# Side-chain requirements of a minibinder interface with ribonuclease VapC

## The target and its site

VapC is a ribonuclease of the kind that serves as the toxin in bacterial toxin–antitoxin systems.

The target sequence, which may represent one domain, is: MSLYYIDTSAALKLLAQESHSRAFAAFYDESTGASWVSSTLLRIQVIRAVSRAMPAALPDARALLLAFSYVSIDDEVVDAAMNEPDRMLRSLDAIHLATARVLGPDLDGLATYDDRLAAAAKDAGIPVIDPRG

The starting design, a 74-residue minibinder, is: EEEEEEEEEEEEELFFKLIFKYEEKGKGNPPFGYLLGAVFEEYKETGDFEYFKEMIEDVAKLFGVEPVEVEELQ

Co-folded model of the target and the binder:
Amino acid sequence: MSLYYIDTSAALKLLAQESHSRAFAAFYDESTGASWVSSTLLRIQVIRAVSRAMPAALPDARALLLAFSYVSIDDEVVDAAMNEPDRMLRSLDAIHLATARVLGPDLDGLATYDDRLAAAAKDAGIPVIDPRG
Amino acid sequence: EEEEEEEEEEEEELFFKLIFKYEEKGKGNPPFGYLLGAVFEEYKETGDFEYFKEMIEDVAKLFGVEPVEVEELQ
Repeated sequence: MSLYYIDTSAALKLLAQESHSRAFAAFYDESTGASWVSSTLLRIQVIRAVSRAMPAALPDARALLLAFSYVSIDDEVVDAAMNEPDRMLRSLDAIHLATARVLGPDLDGLATYDDRLAAAAKDAGIPVIDPRG
Repeated sequence: EEEEEEEEEEEEELFFKLIFKYEEKGKGNPPFGYLLGAVFEEYKETGDFEYFKEMIEDVAKLFGVEPVEVEELQ
């Protein structure tokens, strides 16, 4: 059974017609039985982004967010984020990477289209899911 | 030079006061403090006051902190 982490950039691919949206939607649809997990931060980021850019999609965004499991932003996650060695990683992206690290070796991949987070995940030994097309 | 620069300074100062007020209301909770700093970083990159004010309100809700009204800062 696969366990995948998802960040805001990847989640937005499922809600809008952006570059690579078709490829990621296909991956998502083909990943039947997978567990998708993120930080509670994702819910805030997606709702704020959708509200600003495409408010008509808010019902779809809320429905999508119900399909994921969420890890709280607690002391363990924050300690991991504060100790992240990559100085170029933004603090919010550090929360996503830290949350993925806390999930441990059972994590099969991290879905993102943010270049900074993808690079940091690869450096941490976490496979990156970013199908193109 | 003076009017546009003054408006940016006033808005950034207001956002900083907003952050500081939330920090006080959060009573030193470390995860909340980290997130406030992270949102401030993103605000400084774009200057989008209303967007990041709303994001802080959502973050505060996760930690049981009531929204700060802009009137409370002035």

The site is largely helical. One target helix presents L41, I44 and Q45 beside the basic R48 and R52. A neighbouring surface runs from loop residues I73 and D74 through D75, V78, D79, A81 and M82, and continues to R90, S91, L92 and I95. Binder helix 3 lies against the first region and helix 2 against the second.

All structures and binding outcomes here are computed by a structure prediction model, and none is measured in an assay. Mutations are always in the binder, and each mutant is compared with its parent, the best design up to that point.

## Helix 2 and the surface from target I73 to I95

The first mutation, A38→R, replaces a small helix 2 residue that rests against target S91 and L92. The mutant ranks far worse. The arginine reaches target R90 and hydrogen-bonds to the backbone of L89, and binder E42 now touches S91, but binder Y34 and E41 lose their hydrogen bonds to the S91 backbone. A long, charged side chain probably cannot fit where the helix approaches the target so closely.

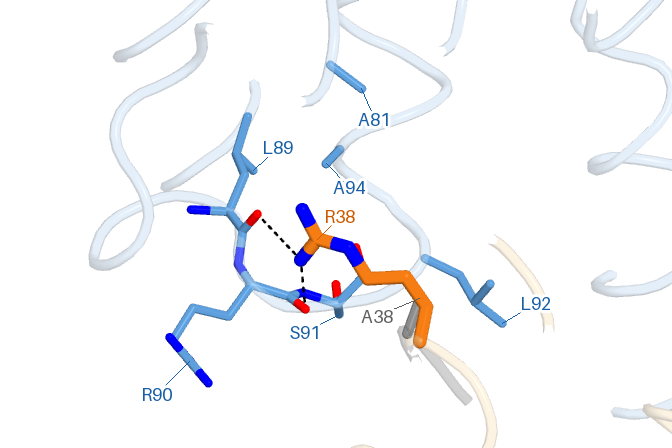
A38→R near target L89, R90, S91 and L92, with the old side chain in gray, the new one in orange and target residues in blue. The close-ups each come from a single predicted structure, whose polar contacts are dashed; the discussion ignores those that don't recur across predictions.

Y34→W alters a tyrosine that lies across target V78, A81, M82, S91 and I95 and hydrogen-bonds to the S91 backbone. The modelled interface deteriorates sharply. Tryptophan keeps the hydrophobic contacts, and binder L35 gains one with I95, but both residue 34 and binder E41 lose their hydrogen bonds to S91. The larger ring, lacking a hydroxyl, seems able to cover the patch without securing its polar edge.

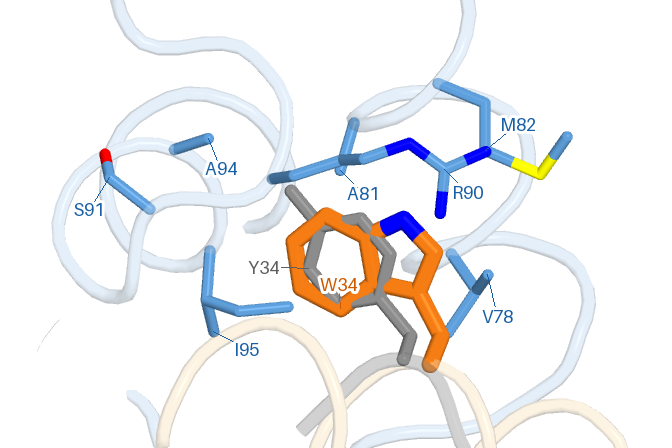
Y34→W among target V78, A81, M82, S91 and I95.

In P31→F + F63→V, the proline sits against target I73, D74, D75 and V78, while the helix 3 phenylalanine only grazes I73. This pair ranks far below the parent, and the model cannot place the binder reliably. A bulky ring may crowd the space that suits proline, but the two effects cannot be separated here.

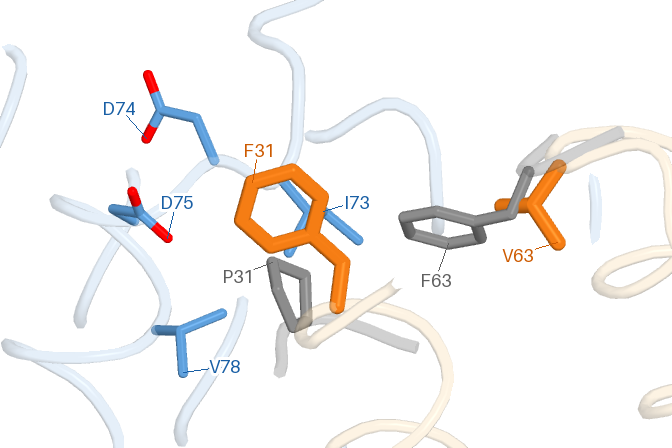
P31→F + F63→V with target I73, D74, D75 and V78.

## Acidic residues facing the target arginines

D58→F removes a helix 3 aspartate that touches target I44 and forms a salt bridge with R48. Binding is predicted to weaken greatly, and no trustworthy arrangement of the complex emerges. Although a hydrophobic ring might suit I44, it adds bulk and leaves the arginine without this acidic partner, either of which could explain the loss.

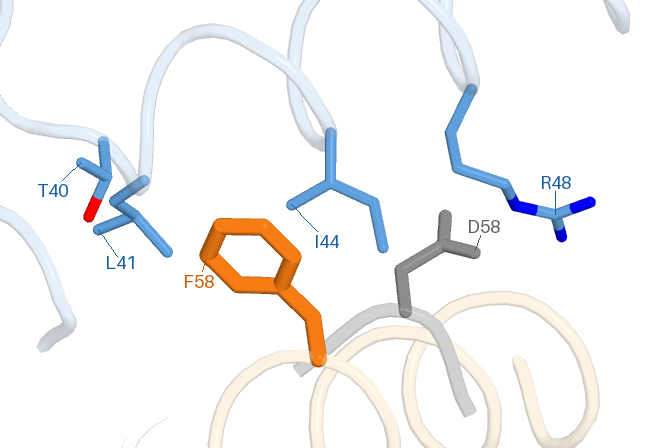
D58→F near target T40, L41, I44 and R48.

E54→D shortens another helix 3 residue that lies against target R48 and pairs with its charge. The ranking is essentially unchanged, and the parent is retained. Aspartate preserves the salt bridge, while binder Y51 gains a hydrogen bond to the backbone of target A49 and binder V59 loses contact with I44. Either length of acid apparently serves.

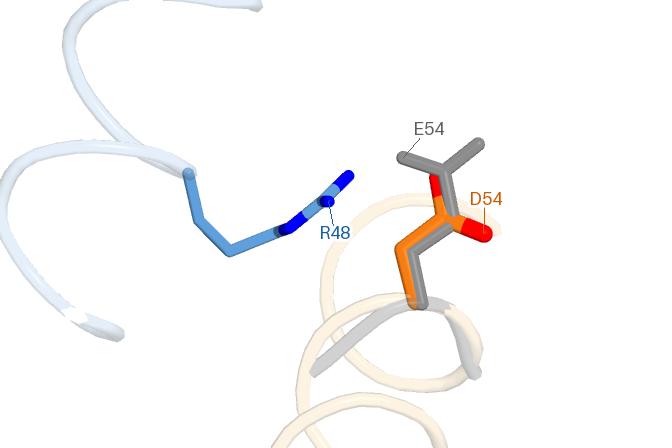
E54→D beside target R48.

L35→A + E42→K changes two helix 2 residues, which touch target I73 and L92 respectively. The result is a far worse ranking, with the binder's position left uncertain. Alanine offers less hydrophobic surface, and lysine brings a positive charge near target R90. Both are plausible liabilities, and neither is tested alone.

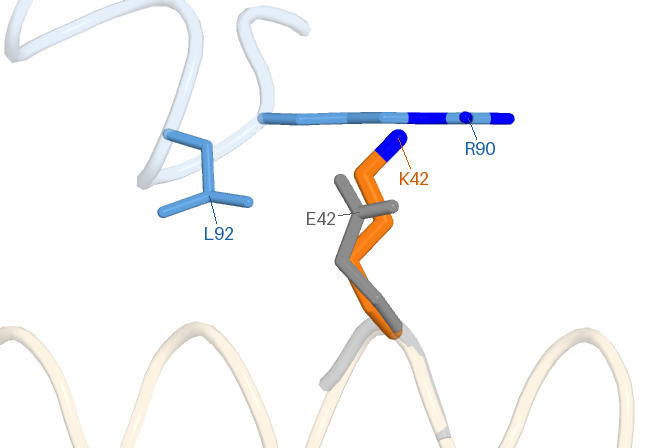
E42→K near target R90 and L92, with the mutant laid onto the parent's pose.

## Helix 3, the preceding loop and their neighbours

M55→F replaces a helix 3 methionine whose target contact is R48. The modelled interface improves, and this mutant becomes the parent. Phenylalanine retains R48 and also reaches target L41, I44 and Q45. Its broad, rigid ring probably fills a largely nonpolar space along the target helix that methionine leaves partly empty.

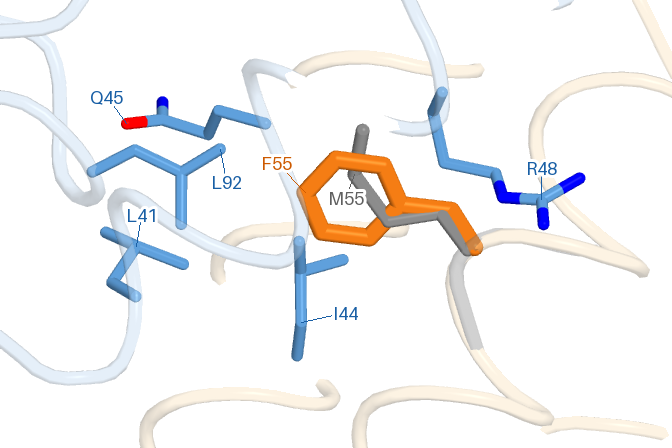
M55→F among target L41, I44, Q45, R48 and L92.

Y34→L + D48→E combines a change at the tyrosine spanning target V78, A81, M82, S91 and I95 with one at a loop aspartate paired with target R52. A large weakening of binding is predicted. Glutamate keeps the salt bridge, whereas leucine retains only V78 and I95 and loses the S91 hydrogen bond. Binder L35 gains contact with I95, and P31 loses target D75. These contacts make the tyrosine replacement the likelier cause, without isolating it.

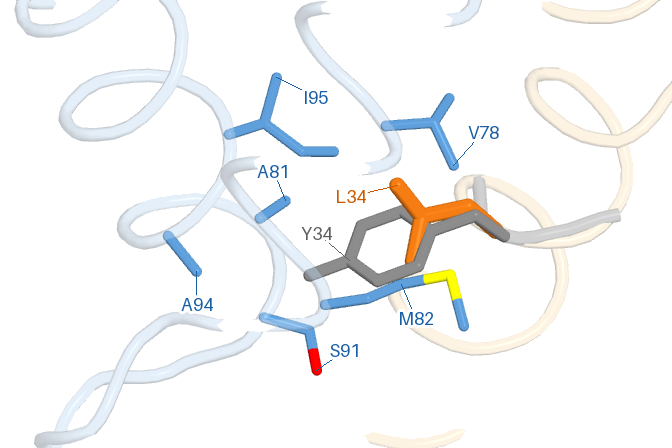
Y34→L among target V78, A81, M82, S91 and I95.

E54→D + L62→M again shortens the acid paired with target R48, and also replaces a helix 3 leucine that touches I44. The mutant ranks about level with the parent and is not carried forward. The salt bridge persists, and methionine extends to target T40 and I73 as well as I44. Since E54→D makes little difference alone, the wider reach of methionine seems to add little too.

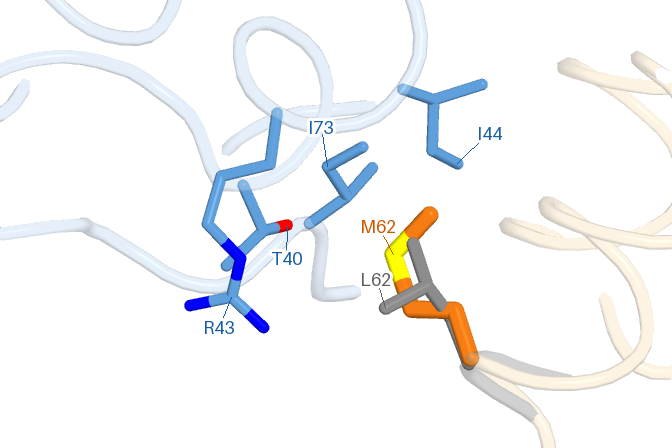
L62→M near target T40, R43, I44 and I73.

D58→W returns to the aspartate that contacts target I44 and pairs with R48. The ranking falls steeply, and the model finds no dependable placement for the binder. Tryptophan thus behaves like phenylalanine here, suggesting a need for negative charge, small size or both.

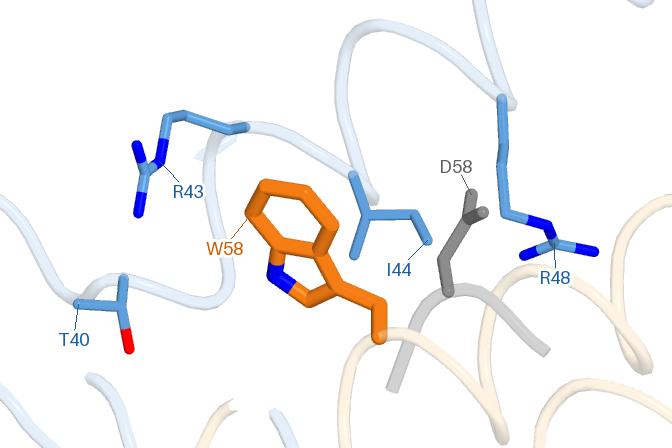
D58→W near target T40, R43, I44 and R48.

F55→Y adds a hydroxyl to the ring that contacts target L41, I44, Q45 and R48. The modelled interface deteriorates. Tyrosine keeps I44 and R48 but loses L41 and Q45. The space that accepts phenylalanine may have no room or hydrogen-bonding partner for a polar tip, forcing the ring to shift.

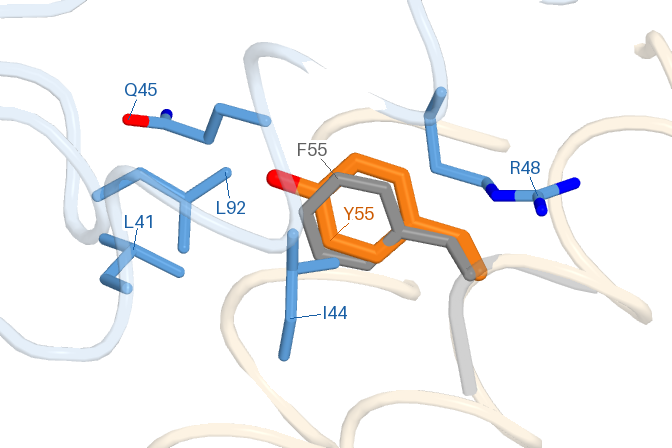
F55→Y among target L41, I44, Q45, R48 and L92.

F63→V, now made alone, shrinks the residue that brushes target I73. It ranks worse than the parent. Valine makes no persistent target contact, and binder P31 loses its contact with target D75. So marginal a contact with I73 hardly explains the result, and the ring may instead support the binder's own helix packing.

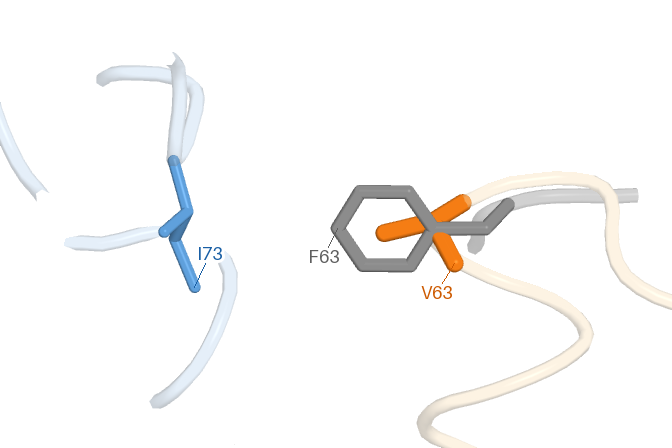
F63→V near target I73.

D48→Y + E54→N neutralizes the binder acids paired with target R52 and R48 respectively. This mutant is predicted to weaken binding. Each new side chain still touches its arginine, but both salt bridges disappear. Given that E54→D is tolerated, lost charge is a reasonable explanation, although the share of each position is unknown.

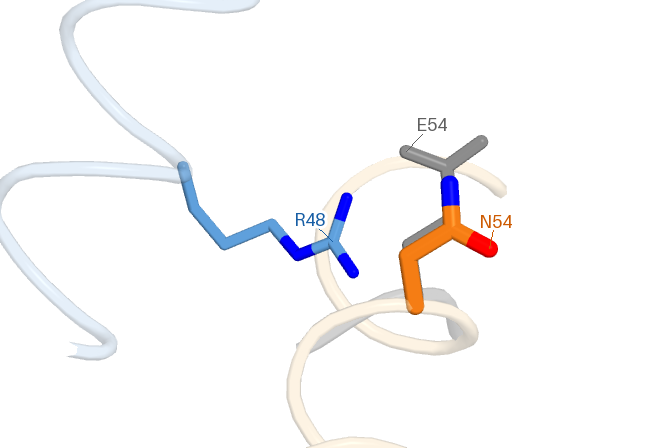
E54→N beside target R48.

## Contacts along helices 2 and 3

In the current parent, binder E42 touches target L92 and forms a salt bridge with R90, while binder D48 pairs with R52. E42→W + D48→Q replaces both acids. The mutant ranks far worse and yields no reliable bound structure. Losing these charges may be responsible, as may the bulk of tryptophan beside L92.

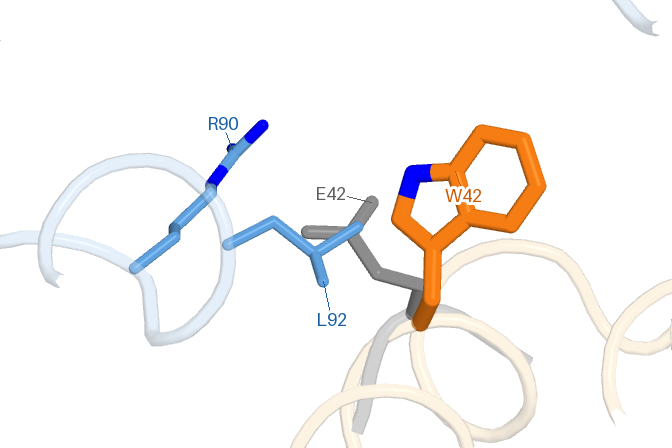
E42→W near target R90 and L92.

Y34→V + E45→S alters the tyrosine that covers the target's V78 patch and hydrogen-bonds to S91, together with a helix 2 glutamate paired with target R90. Predicted binding weakens severely, and the binder's placement is again uncertain. Valine lacks the tyrosine's reach and hydroxyl, consistent with the other replacements there, but serine also gives up a charge that may matter.

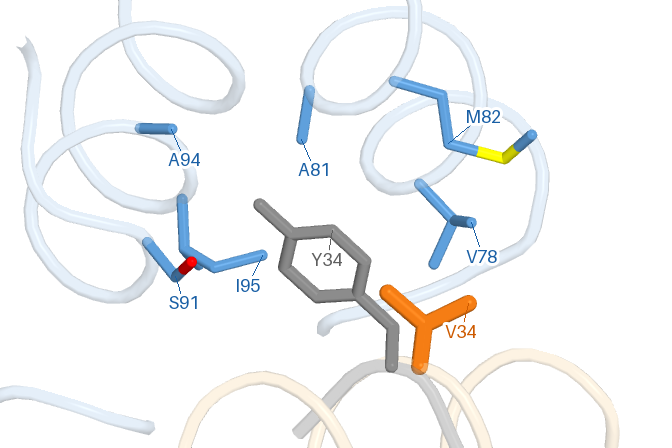
Y34→V among target V78, A81, M82, S91 and I95.

V59→A trims a helix 3 residue in contact with target I44. The modelled interface deteriorates. Alanine scarcely reaches I44, and on helix 2, Y34 loses its hydrogen bond to target S91 and L35 its contact with I73. Because the E54→D mutant loses the V59 contact without penalty, the more important role of valine may be to hold the binder's helices in position.

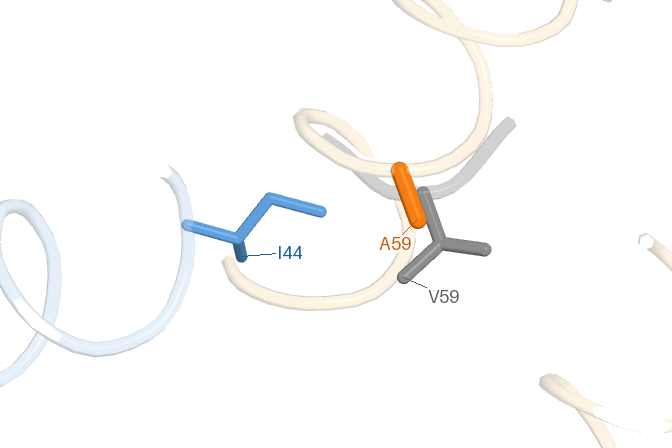
V59→A beside target I44.

K25→R + P30→K changes a helix 1 lysine with no lasting target contact and a helix 2 proline that only skims target D75 and V78. The pair is predicted to strengthen binding and is carried forward. R25 remains without a steady target partner, whereas K30 lies against V78 and forms a salt bridge with target D79. Binder L62 loses contact with I44. Lysine, with a nonpolar stem and a charged tip, suits these adjacent target residues and is the likelier contributor, although neither mutation is tested alone.

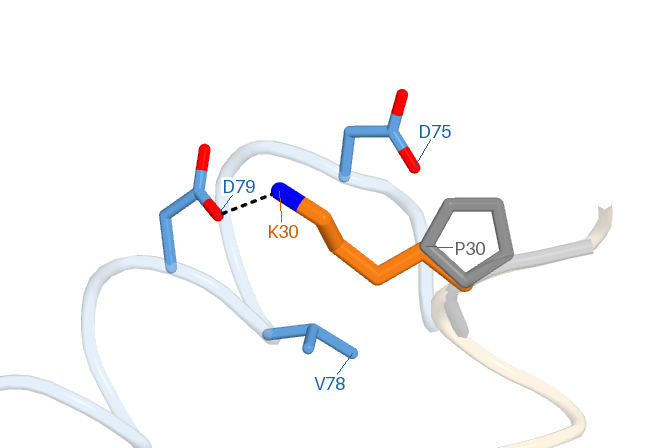
P30→K near target D75, V78 and D79.

## The resulting complex

The best design overall carries K25→R + P30→K + M55→F. It ranks better than the starting design, and its interface is predicted with confidence.

Its sequence is: EEEEEEEEEEEEELFFKLIFKYEERGKGNKPFGYLLGAVFEEYKETGDFEYFKEFIEDVAKLFGVEPVEVEELQ

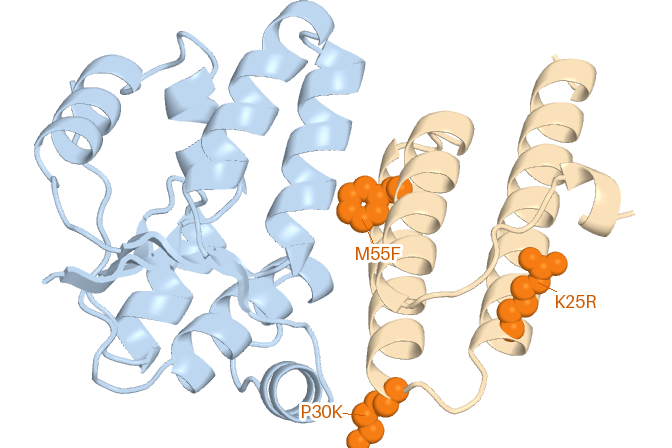
The whole final complex, with the target in pale blue, the binder in pale orange and the side chains that differ from the start as orange spheres.

## What this target wants from a binder

On binder helix 2, the predictions favor tyrosine at position 34, covering target V78, A81, M82 and I95 while hydrogen-bonding to the S91 backbone. Position 38 is better left small, close against target S91 and L92. Lysine at position 30 complements target V78 and D79, and P31 and L35 are reasonable to retain against I73, although the evidence for these three comes from paired mutations.

On helix 3, the predictions favor phenylalanine over methionine or tyrosine at position 55, facing target L41, I44, Q45 and R48. V59 and F63 rank above their smaller replacements, possibly because they support the binder's shape, while position 62 appears to accept leucine or methionine.

Around these hydrophobic contacts, the modelled interface relies on binder acids: D58 and either acid at position 54 for target R48, D48 for R52, and E42 and E45 for R90. Only D58 is shown by single mutations to be sensitive to replacement. The changes to avoid, on these predictions, are aromatic rings at position 58, arginine at position 38, loss of the tyrosine at position 34, and removal or reversal of the negative charges facing the target's arginines.